# Substitutions in an antibody Fv against a DUF1659 protein

The target was a DUF1659 domain-containing protein from Peptoniphilus.

Target sequence: MAVNVNDKKIMLKTVTSNTNPDGTVKKRSITVRNIDNNATNDSLYALSKGVGSLVDGSLASSSKITEEVFEEQA

Starting Fv, with heavy (HC) and light (LC) chains each numbered sequentially: VH: EVQLVQSGAEVKKPGSSVKVSCKASGGTLSSDFASWVRQAPGQGLEWMGVILLVENAANYAQKFQGRVTITADESTSTAYMELSSLRSEDTAVYYCARYRRGRSGRLFIAYWGQGTLVTVSS VL: NFMLTQPHSVSESPGKTVTISCTRSSGSIDSSPVQWYQQRPGSAPTTVIYDGSNRPSGVPDRFSGSIDSSSNSASLTISGLKTEDEADYYCQSLEEENLYLVFGGGTKLTVL

Structure prediction before any mutation:
């Protein structure tokens, strides 16, 4: 039985951090879903920096998430 | 000062598509998000999606996922919004909005286009 | 996701002060920056407050914004009301997990 990748979806996960007045760190995870499959890693990192500018937080990490949907080859 | 000029009003039939353009002038496009916001007659503002023009990466409101495509042409400083499978409830004024950095370094919507009326009727 | 609730309408006399509230339904109002937009009849919106309390260039200092964490709300205050302030006002924040912009329902300000 052979299996093909039927669909591939790319998402960008951005984690931001803030330091609270008491010195503790608050982190948030933000996901951007409709990423073009042709997006480069450099452009995704730039997007994460832009996301950091939209929310109240500093960029802590930038990750690409790839989902591949399998289907059975006919 | 950055100025956003949108394409003209359109009348569409149900089931068709519309593509609205938004051209920016009077500045560089070194770092740009563009949002699209619509307003049905007598209603409030409704966000549709955002694009980072250089990276052609778009994020859509869930309500419009699968019907909306937001794209950009960096060479002409133009953003586009295409809405497909139109219905009468899609009758609205469609606005483009562009961002600027504020005092804290955070981005905020600073520029709005004049709006484009799209009327969907049979 | 969350909603931003605004009063449907407010009215006040010229020269007086009005405050328009914007209450967040779930999660903290402090989680994301709050913006305010003015929309005069037949016109595109314009930004009057960004990041909770900052004014873009050209916005009069009689427009001010504030955040109240205890009531989980933002407020737009307009002092010295003028007839030209008659407009619809929208608050806006960000649903940060998915990067969705969320608008309040809008408030019609009448200057009597």
């Amino acid at each position: 039985m052979a299996v093909n990748v039927n669909d591939k979806k790319i998402m960008l996960k951005t984690v931001t951090s803030n330091t609270n007045p008491d010195g503790t760190v608050k982190k948030r995870s933000i996901t951007v879903r409709n990423i073009d499959n042709n997006a480069t890693n450099d452009s995704l990192y730039a997007l994460s920096k832009g996301v950091g500018s939209l929310v109240d937080g500093s960029l802590a990490s930038s990750s690409k998430i790839t989902e591949e949907v399998f289907e059975e080859q006919a | 000062e950055v100025q956003l000029v949108q394409s003209g009003a359109e009348v569409k039939k149900p089931g068709s598509s519309v593509k609205v353009s938004c051209k920016a002038s009077g500045g560089t496009l070194s770092s740009d998000f563009a949002s699209w916001v619509r307003q049905a007659p007598g209603q409030g503002l409704e966000w549709m999606g955002v694009i980072l023009l250089v990276e052609n990466a778009a994020n859509y409101a869930q309500k419009f996922q699968g019907r909306v495509t937001i794209t950009a042409d960096e060479s002409t400083s133009t953003a586009y919004m295409e809405l497909s499978s139109l219905r009468s409830e899609d009758t609205a004024v469609y606005y483009c909005a562009r961002y600027r950095r504020g005092r804290s370094g955070r981005l905020f919507i600073a520029y709005w286009g004049q709006g484009t009326l799209v009327t969907v009727s049979s | 996701n969350f909603m931003l609730t605004q009063p449907h309408s407010v009215s006040e006399s010229p020269g007086k002060t009005v405050t328009i509230s914007c209450t967040r339904s779930s999660g903290s109002i402090d989680s994301s920056p709050v913006q305010w937009y003015q929309q005069r009849p037949g016109s595109a919106p314009t930004t009057v407050i960004y990041d909770g309390s900052n004014r873009p260039s050209g916005v009069p200092d009689r427009f001010s914004g504030s955040i109240d964490s205890s009531s989980n709300s933002a407020s737009l205050t307009i002092s010295g009301l003028k007839t030209e302030d008659e407009a619809d006002y929208y608050c806006q924040s960000l649903e940060e997990e998915n990067l969705y912009l969320v608008f309040g329902g809008g408030t019609k300000l009448t200057v009597l």

All structures and binding outcomes here were computed, and none was measured experimentally.

## CDR-L3 and the heavy-chain loops

The first mutant combined LC p.Glu97Asp and LC p.Leu99Asp. The predicted outcome was a large decline in binding from the baseline, the best design so far. LC Leu99 had rested against target Ile30, Val51 and Leu54, while LC Glu97 shared a backbone hydrogen bond with target Thr31. The mutant had no reliable pose, but a carboxylate among those hydrocarbon side chains was a likely liability.

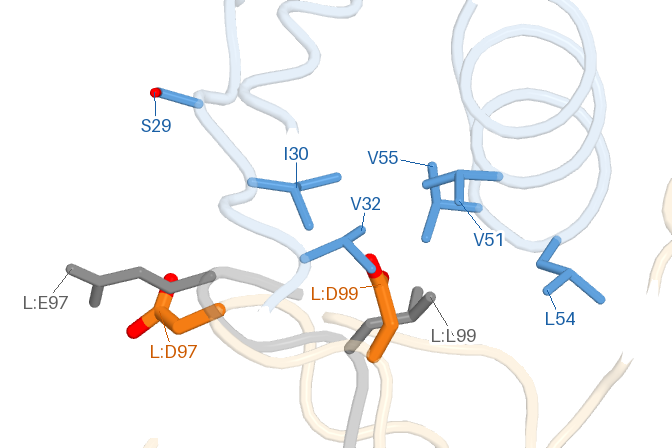
LC p.Leu99Asp and LC p.Glu97Asp, with old side chains in gray, new ones in orange, and target residues including Ile30, Val51 and Leu54 in blue. Dashes in these pictures mark polar contacts in a single prediction; the description keeps to bonds found in a majority of the models.

For HC p.Tyr99Leu with LC p.Glu96Asp, modelling gave essentially unaltered binding. HC Leu99 only grazed target Leu54, against which the tyrosine had packed, although LC Pro33 now reached that residue. The shorter LC Asp96 preserved the salt bridge to target Arg28. Neither substitution was kept.

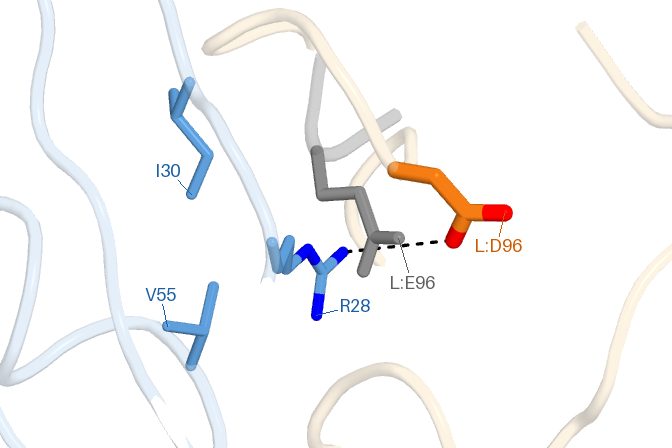
LC p.Glu96Asp beside target Arg28, Ile30 and Val55.

With HC p.Tyr99Leu and LC p.Leu99Gln, predicted binding became far worse. No dependable complex emerged. Because the HC substitution had just been tolerated, suspicion fell on LC Gln99, whose amide, though uncharged, probably suited the nonpolar patch poorly.

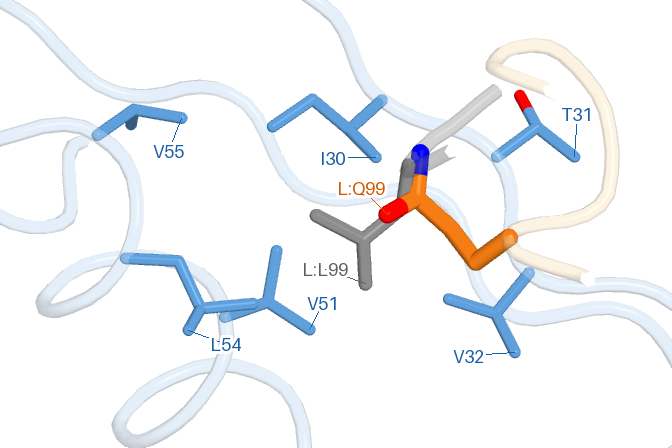
LC p.Leu99Gln with target Ile30, Val32, Val51 and Leu54.

Next came HC p.Leu52Phe and LC p.Leu99Arg. The computed result was a steep decline in binding. HC Leu52 had touched target Leu47, and the mutant could not be placed confidently. A long, charged arginine at LC 99 was a plausible cause, although crowding by the phenylalanine could not be excluded.

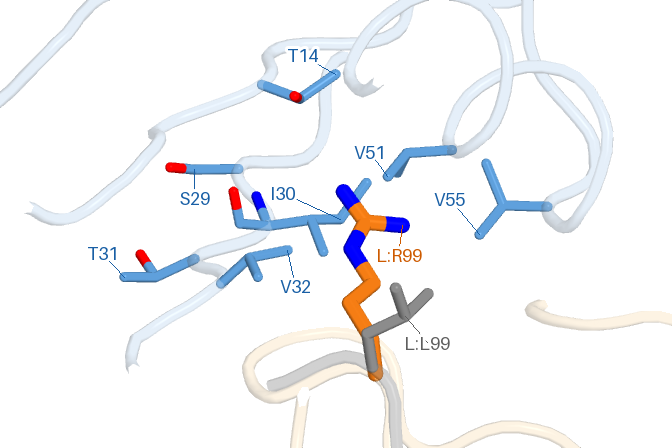
LC p.Leu99Arg laid onto the earlier design's pose, near target Ile30, Val32, Val51 and Val55.

The prediction for HC p.Leu107Asp with LC p.Glu96Ser was impaired binding. HC Leu107 had packed against target Ser53 and Leu54, with a backbone hydrogen bond to the former. The new pose was uncertain. Losing either this hydrophobic side chain or the charge of LC Glu96 opposite target Arg28 could have contributed.

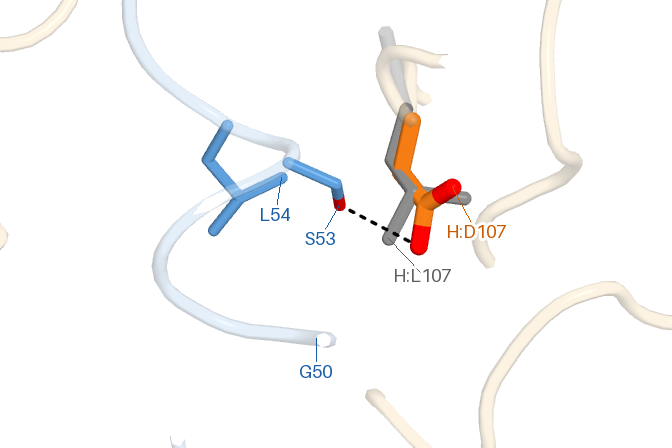
HC p.Leu107Asp beside target Gly50, Ser53 and Leu54.

With HC p.Gly105His and LC p.Glu97Val, modelled binding stayed about where it was. Like the glycine, HC His105 scarcely reached target Ser53. LC Val97 retained the bond to target Thr31, understandably, since it involved only backbone atoms. Elsewhere, HC Gln65 lost its hydrogen bond to target Asn34. The baseline stood.

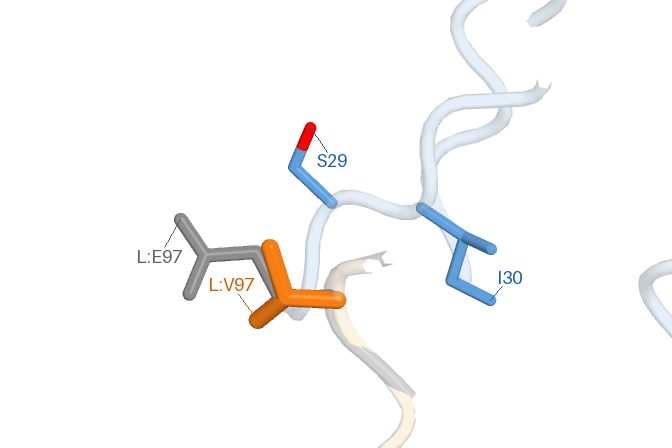
LC p.Glu97Val beside target Ser29 and Ile30.

Another mutant carried HC p.Glu55Ile and LC p.Leu99Thr. The expected effect on binding was a decline. HC Glu55 had lain against target Ser43, but no trustworthy pose showed the new contacts. Threonine, shorter and more polar than leucine, may have covered target Ile30, Val51 and Leu54 inadequately.

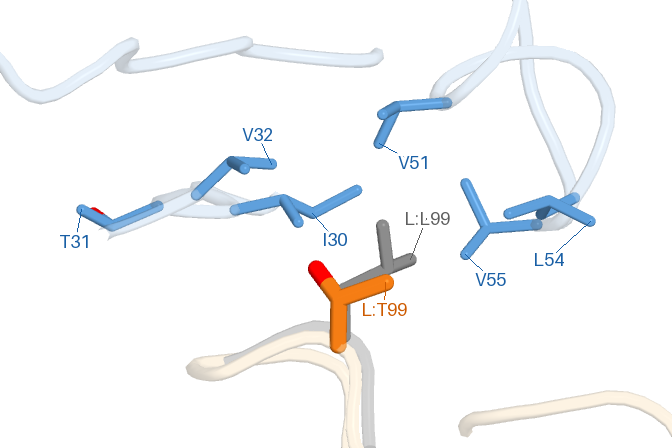
LC p.Leu99Thr with target Ile30, Val32, Val51 and Leu54.

Modelling LC p.Glu96Asp with LC p.Asn98Gln returned roughly unaltered binding. At LC 96, a backbone hydrogen bond replaced the salt bridge to target Arg28, which also gained a bond from LC Ser32. LC Gln98 lost the asparagine's hydrogen bond to target Arg33, and LC Leu99 shifted from target Ile30 and Leu54 toward Val32. These polar contacts appeared exchangeable, and the mutant was not retained.

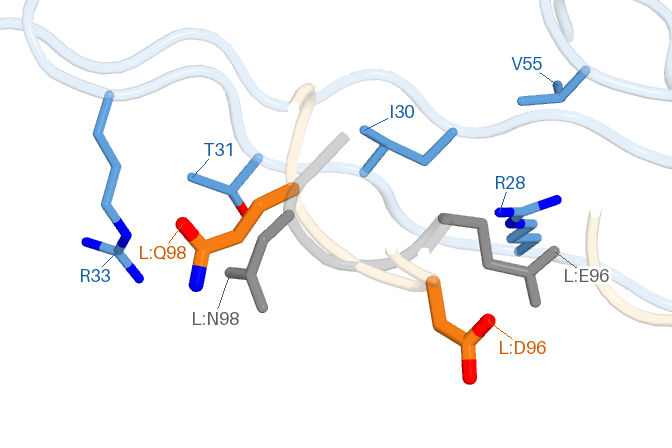
LC p.Glu96Asp and LC p.Asn98Gln near target Arg28, Thr31 and Arg33.

## The heavy chain along the target helix

With HC p.Glu55Tyr and HC p.Arg101Ile, predicted binding remained much the same. HC Tyr55 kept the contact with target Ser43 and added Leu47, whereas HC Ile101 gave up the arginine's hydrogen bond to target Ser53. Gain and loss may have cancelled, or both may have mattered little. The starting design remained the baseline.

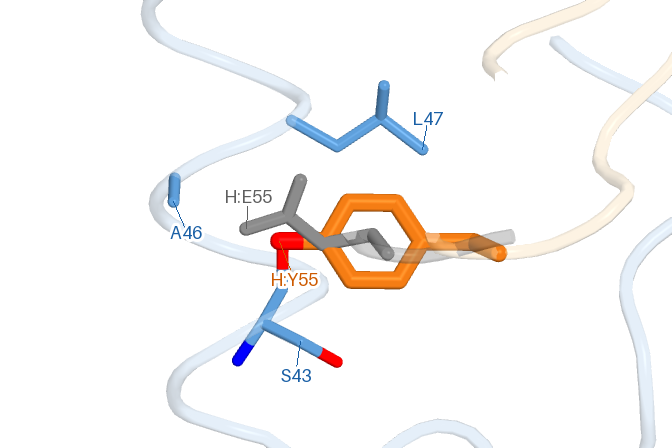
HC p.Glu55Tyr beside target Ser43, Ala46 and Leu47.

HC p.Phe33Trp was then paired with HC p.Arg106Thr. The predicted outcome was an improvement in binding, and this mutant became the baseline. HC Phe33 had covered target Leu47, Gly50 and Leu54. The tryptophan covered Gly50, Val51 and Leu54 and hydrogen-bonded to the Gly50 backbone. Glycine leaves a helix surface exposed, which plausibly suited a broad ring bearing an NH donor.

HC Thr106 hydrogen-bonded to target Asp56, where arginine had packed against Val55 and Asp56. Meanwhile, HC Leu107 lost its backbone bond to target Ser53. Either substitution, or both, could have supplied the gain.

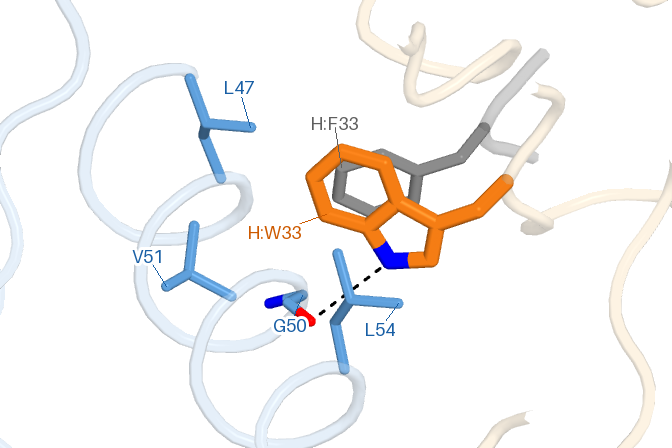
HC p.Phe33Trp with target Leu47, Gly50, Val51 and Leu54.

For HC p.Glu55Phe with the reversion HC p.Thr106Arg, the calculation indicated impaired binding. In the baseline, HC Glu55 had hydrogen-bonded to target Ser43 and touched Ala46, while HC Thr106 bonded to target Asp56. Both bonding side chains were replaced, but without a credible pose the cause remained unresolved.

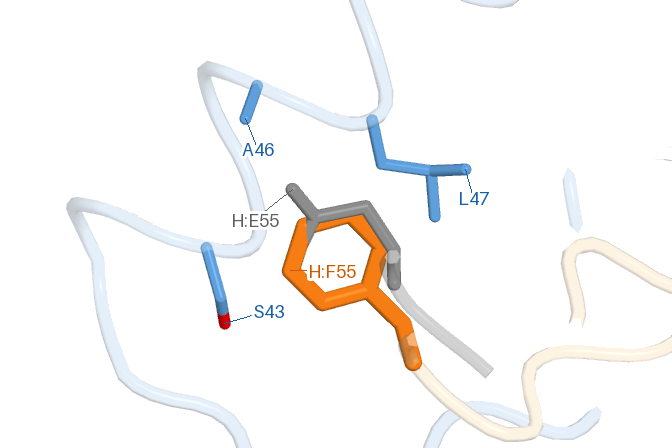
HC p.Glu55Phe beside target Ser43, Ala46 and Leu47.

With HC p.Trp33His and HC p.Glu55Arg, computed binding got better, and both substitutions were carried forward. The smaller histidine ring kept the hydrogen bond to target Gly50 and the packing against Gly50 and Leu54, but no longer reached Val51. HC Arg55 made no lasting contact in place of the glutamate's. HC Thr106 gained contacts with target Leu54 and Val55, while HC Arg101 lost its bond to target Ser53. These mixed changes did not clearly explain the improvement.

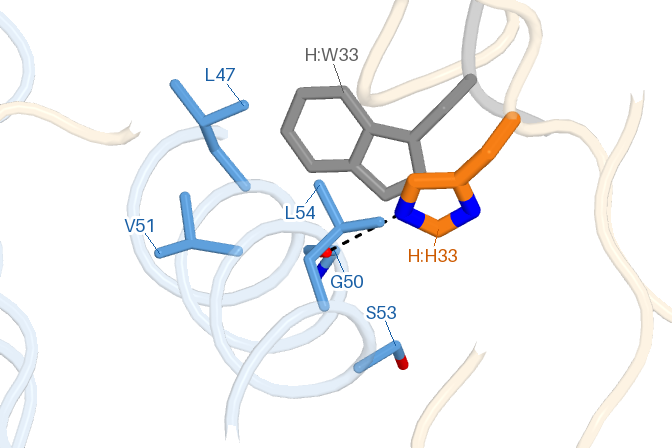
HC p.Trp33His with target Gly50, Val51 and Leu54.

The next mutant joined HC p.Arg55Glu to HC p.Ala57Leu. The modelled outcome was a large decline in binding. HC Ala57 had touched target Leu47, whereas HC Arg55 had lacked a steady partner. No reliable pose was obtained, so the contacts could not show whether one substitution or the combination was responsible.

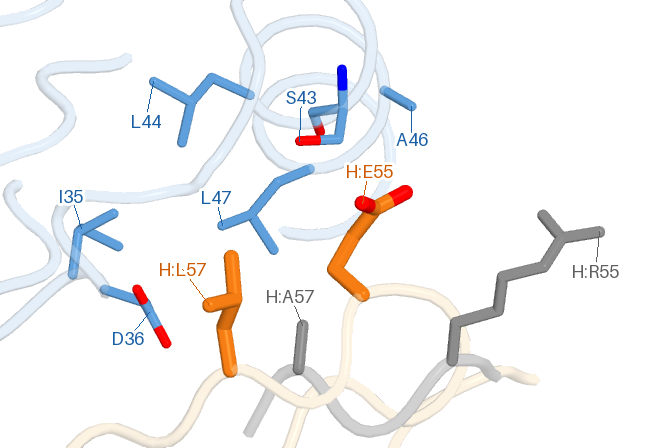
HC p.Ala57Leu and HC p.Arg55Glu near target Ser43, Ala46 and Leu47.

The prediction for HC p.His33Trp with HC p.Ala57Leu was improved binding, making this the new baseline. HC Trp33 lay over target Leu47, Gly50 and Leu54, without the histidine's hydrogen bond. HC Leu57 extended the alanine's contact with target Leu47 to Ala39 and Ser43. HC Arg55 now hydrogen-bonded to target Ser43, and HC Leu52 reached target Ala46. Broader coverage of the helix may have outweighed the polar contacts lost. Leucine at HC 57 was evidently acceptable in this setting.

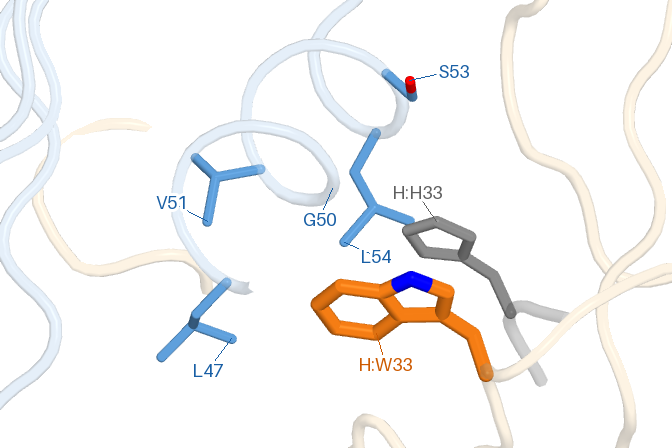
HC p.His33Trp with target Leu47, Gly50 and Leu54.

## Polar contacts at target Ser43 and Arg28

With HC p.Arg55Glu and LC p.Glu96Ser, expected binding stayed about level, and the baseline was kept. HC Glu55 contacted target Ser43 and Ala46 as arginine had, hydrogen bond included, so the sign of the charge seemed unimportant here. LC Ser96, like the glutamate, only brushed target Arg28, Ser29 and Ile30. HC Glu55 and Leu57 had fared badly alongside HC His33, suggesting that their effect depended on the ring at HC 33, although LC 96 also differed.

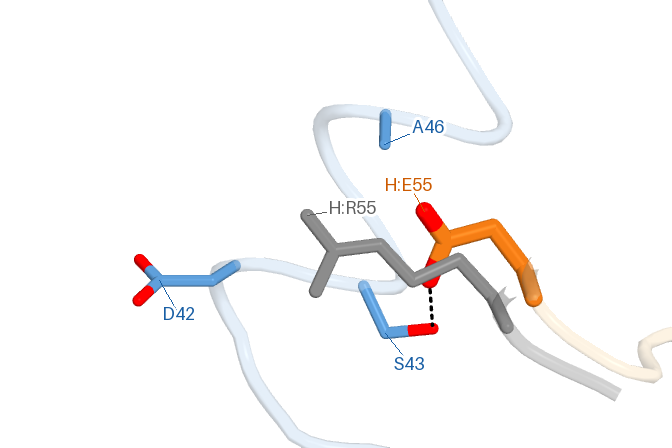
HC p.Arg55Glu beside target Asp42, Ser43 and Ala46.

LC p.Ser31Tyr was combined with LC p.Ser32Glu. The predicted result was a sharp decline in binding. The backbone of LC Ser31 had hydrogen-bonded to target Arg28, which LC Ser32 lightly touched. The mutant's placement was uncertain, but larger side chains may have prevented this close approach of CDR-L1.

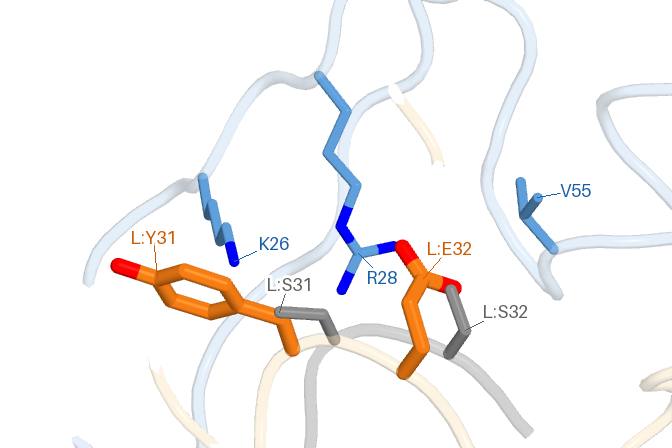
LC p.Ser31Tyr and LC p.Ser32Glu near target Lys26, Arg28 and Val55.

## The whole interface

The best design carried HC p.Phe33Trp, p.Glu55Arg, p.Ala57Leu and p.Arg106Thr, with the LC unchanged. Its predicted binding was far better than that of the starting Fv, and its interface was modelled with moderate confidence.

Final sequence: VH: EVQLVQSGAEVKKPGSSVKVSCKASGGTLSSDWASWVRQAPGQGLEWMGVILLVRNLANYAQKFQGRVTITADESTSTAYMELSSLRSEDTAVYYCARYRRGRSGTLFIAYWGQGTLVTVSS VL: NFMLTQPHSVSESPGKTVTISCTRSSGSIDSSPVQWYQQRPGSAPTTVIYDGSNRPSGVPDRFSGSIDSSSNSASLTISGLKTEDEADYYCQSLEEENLYLVFGGGTKLTVL

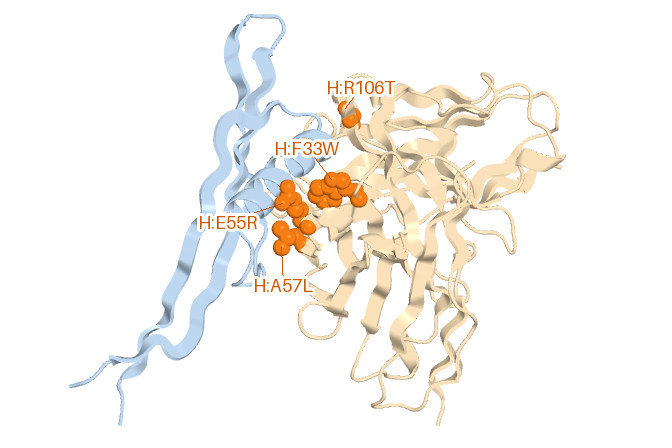
The final complex, with the target in pale blue, the binder in pale orange, and side chains that differ from the start as orange spheres.

The predictions favored hydrophobic coverage of the target helix and neighboring strand. On the HC, this meant a ring at position 33 over target Gly50, with tryptophan preferred alongside HC Leu57. Leucines at HC 52 and 57 covered target Leu47, and HC Leu107 met target Leu54. On the LC, Leu94 covered target Leu54 and Val55, while Leu99 spanned helix and strand. Around this core, the favored design offered hydrogen-bonding side chains at HC 55 for target Ser43 and at HC 106 for target Asp56. LC 96, 97 and 98 tolerated some variation.

The predictions argued against polar or charged replacements for LC Leu99 and, on thinner evidence, against aspartate at HC 107 or enlarging LC Ser31 and Ser32 together. Because every mutant carried paired substitutions, these preferences were firmer for combinations than for single residues.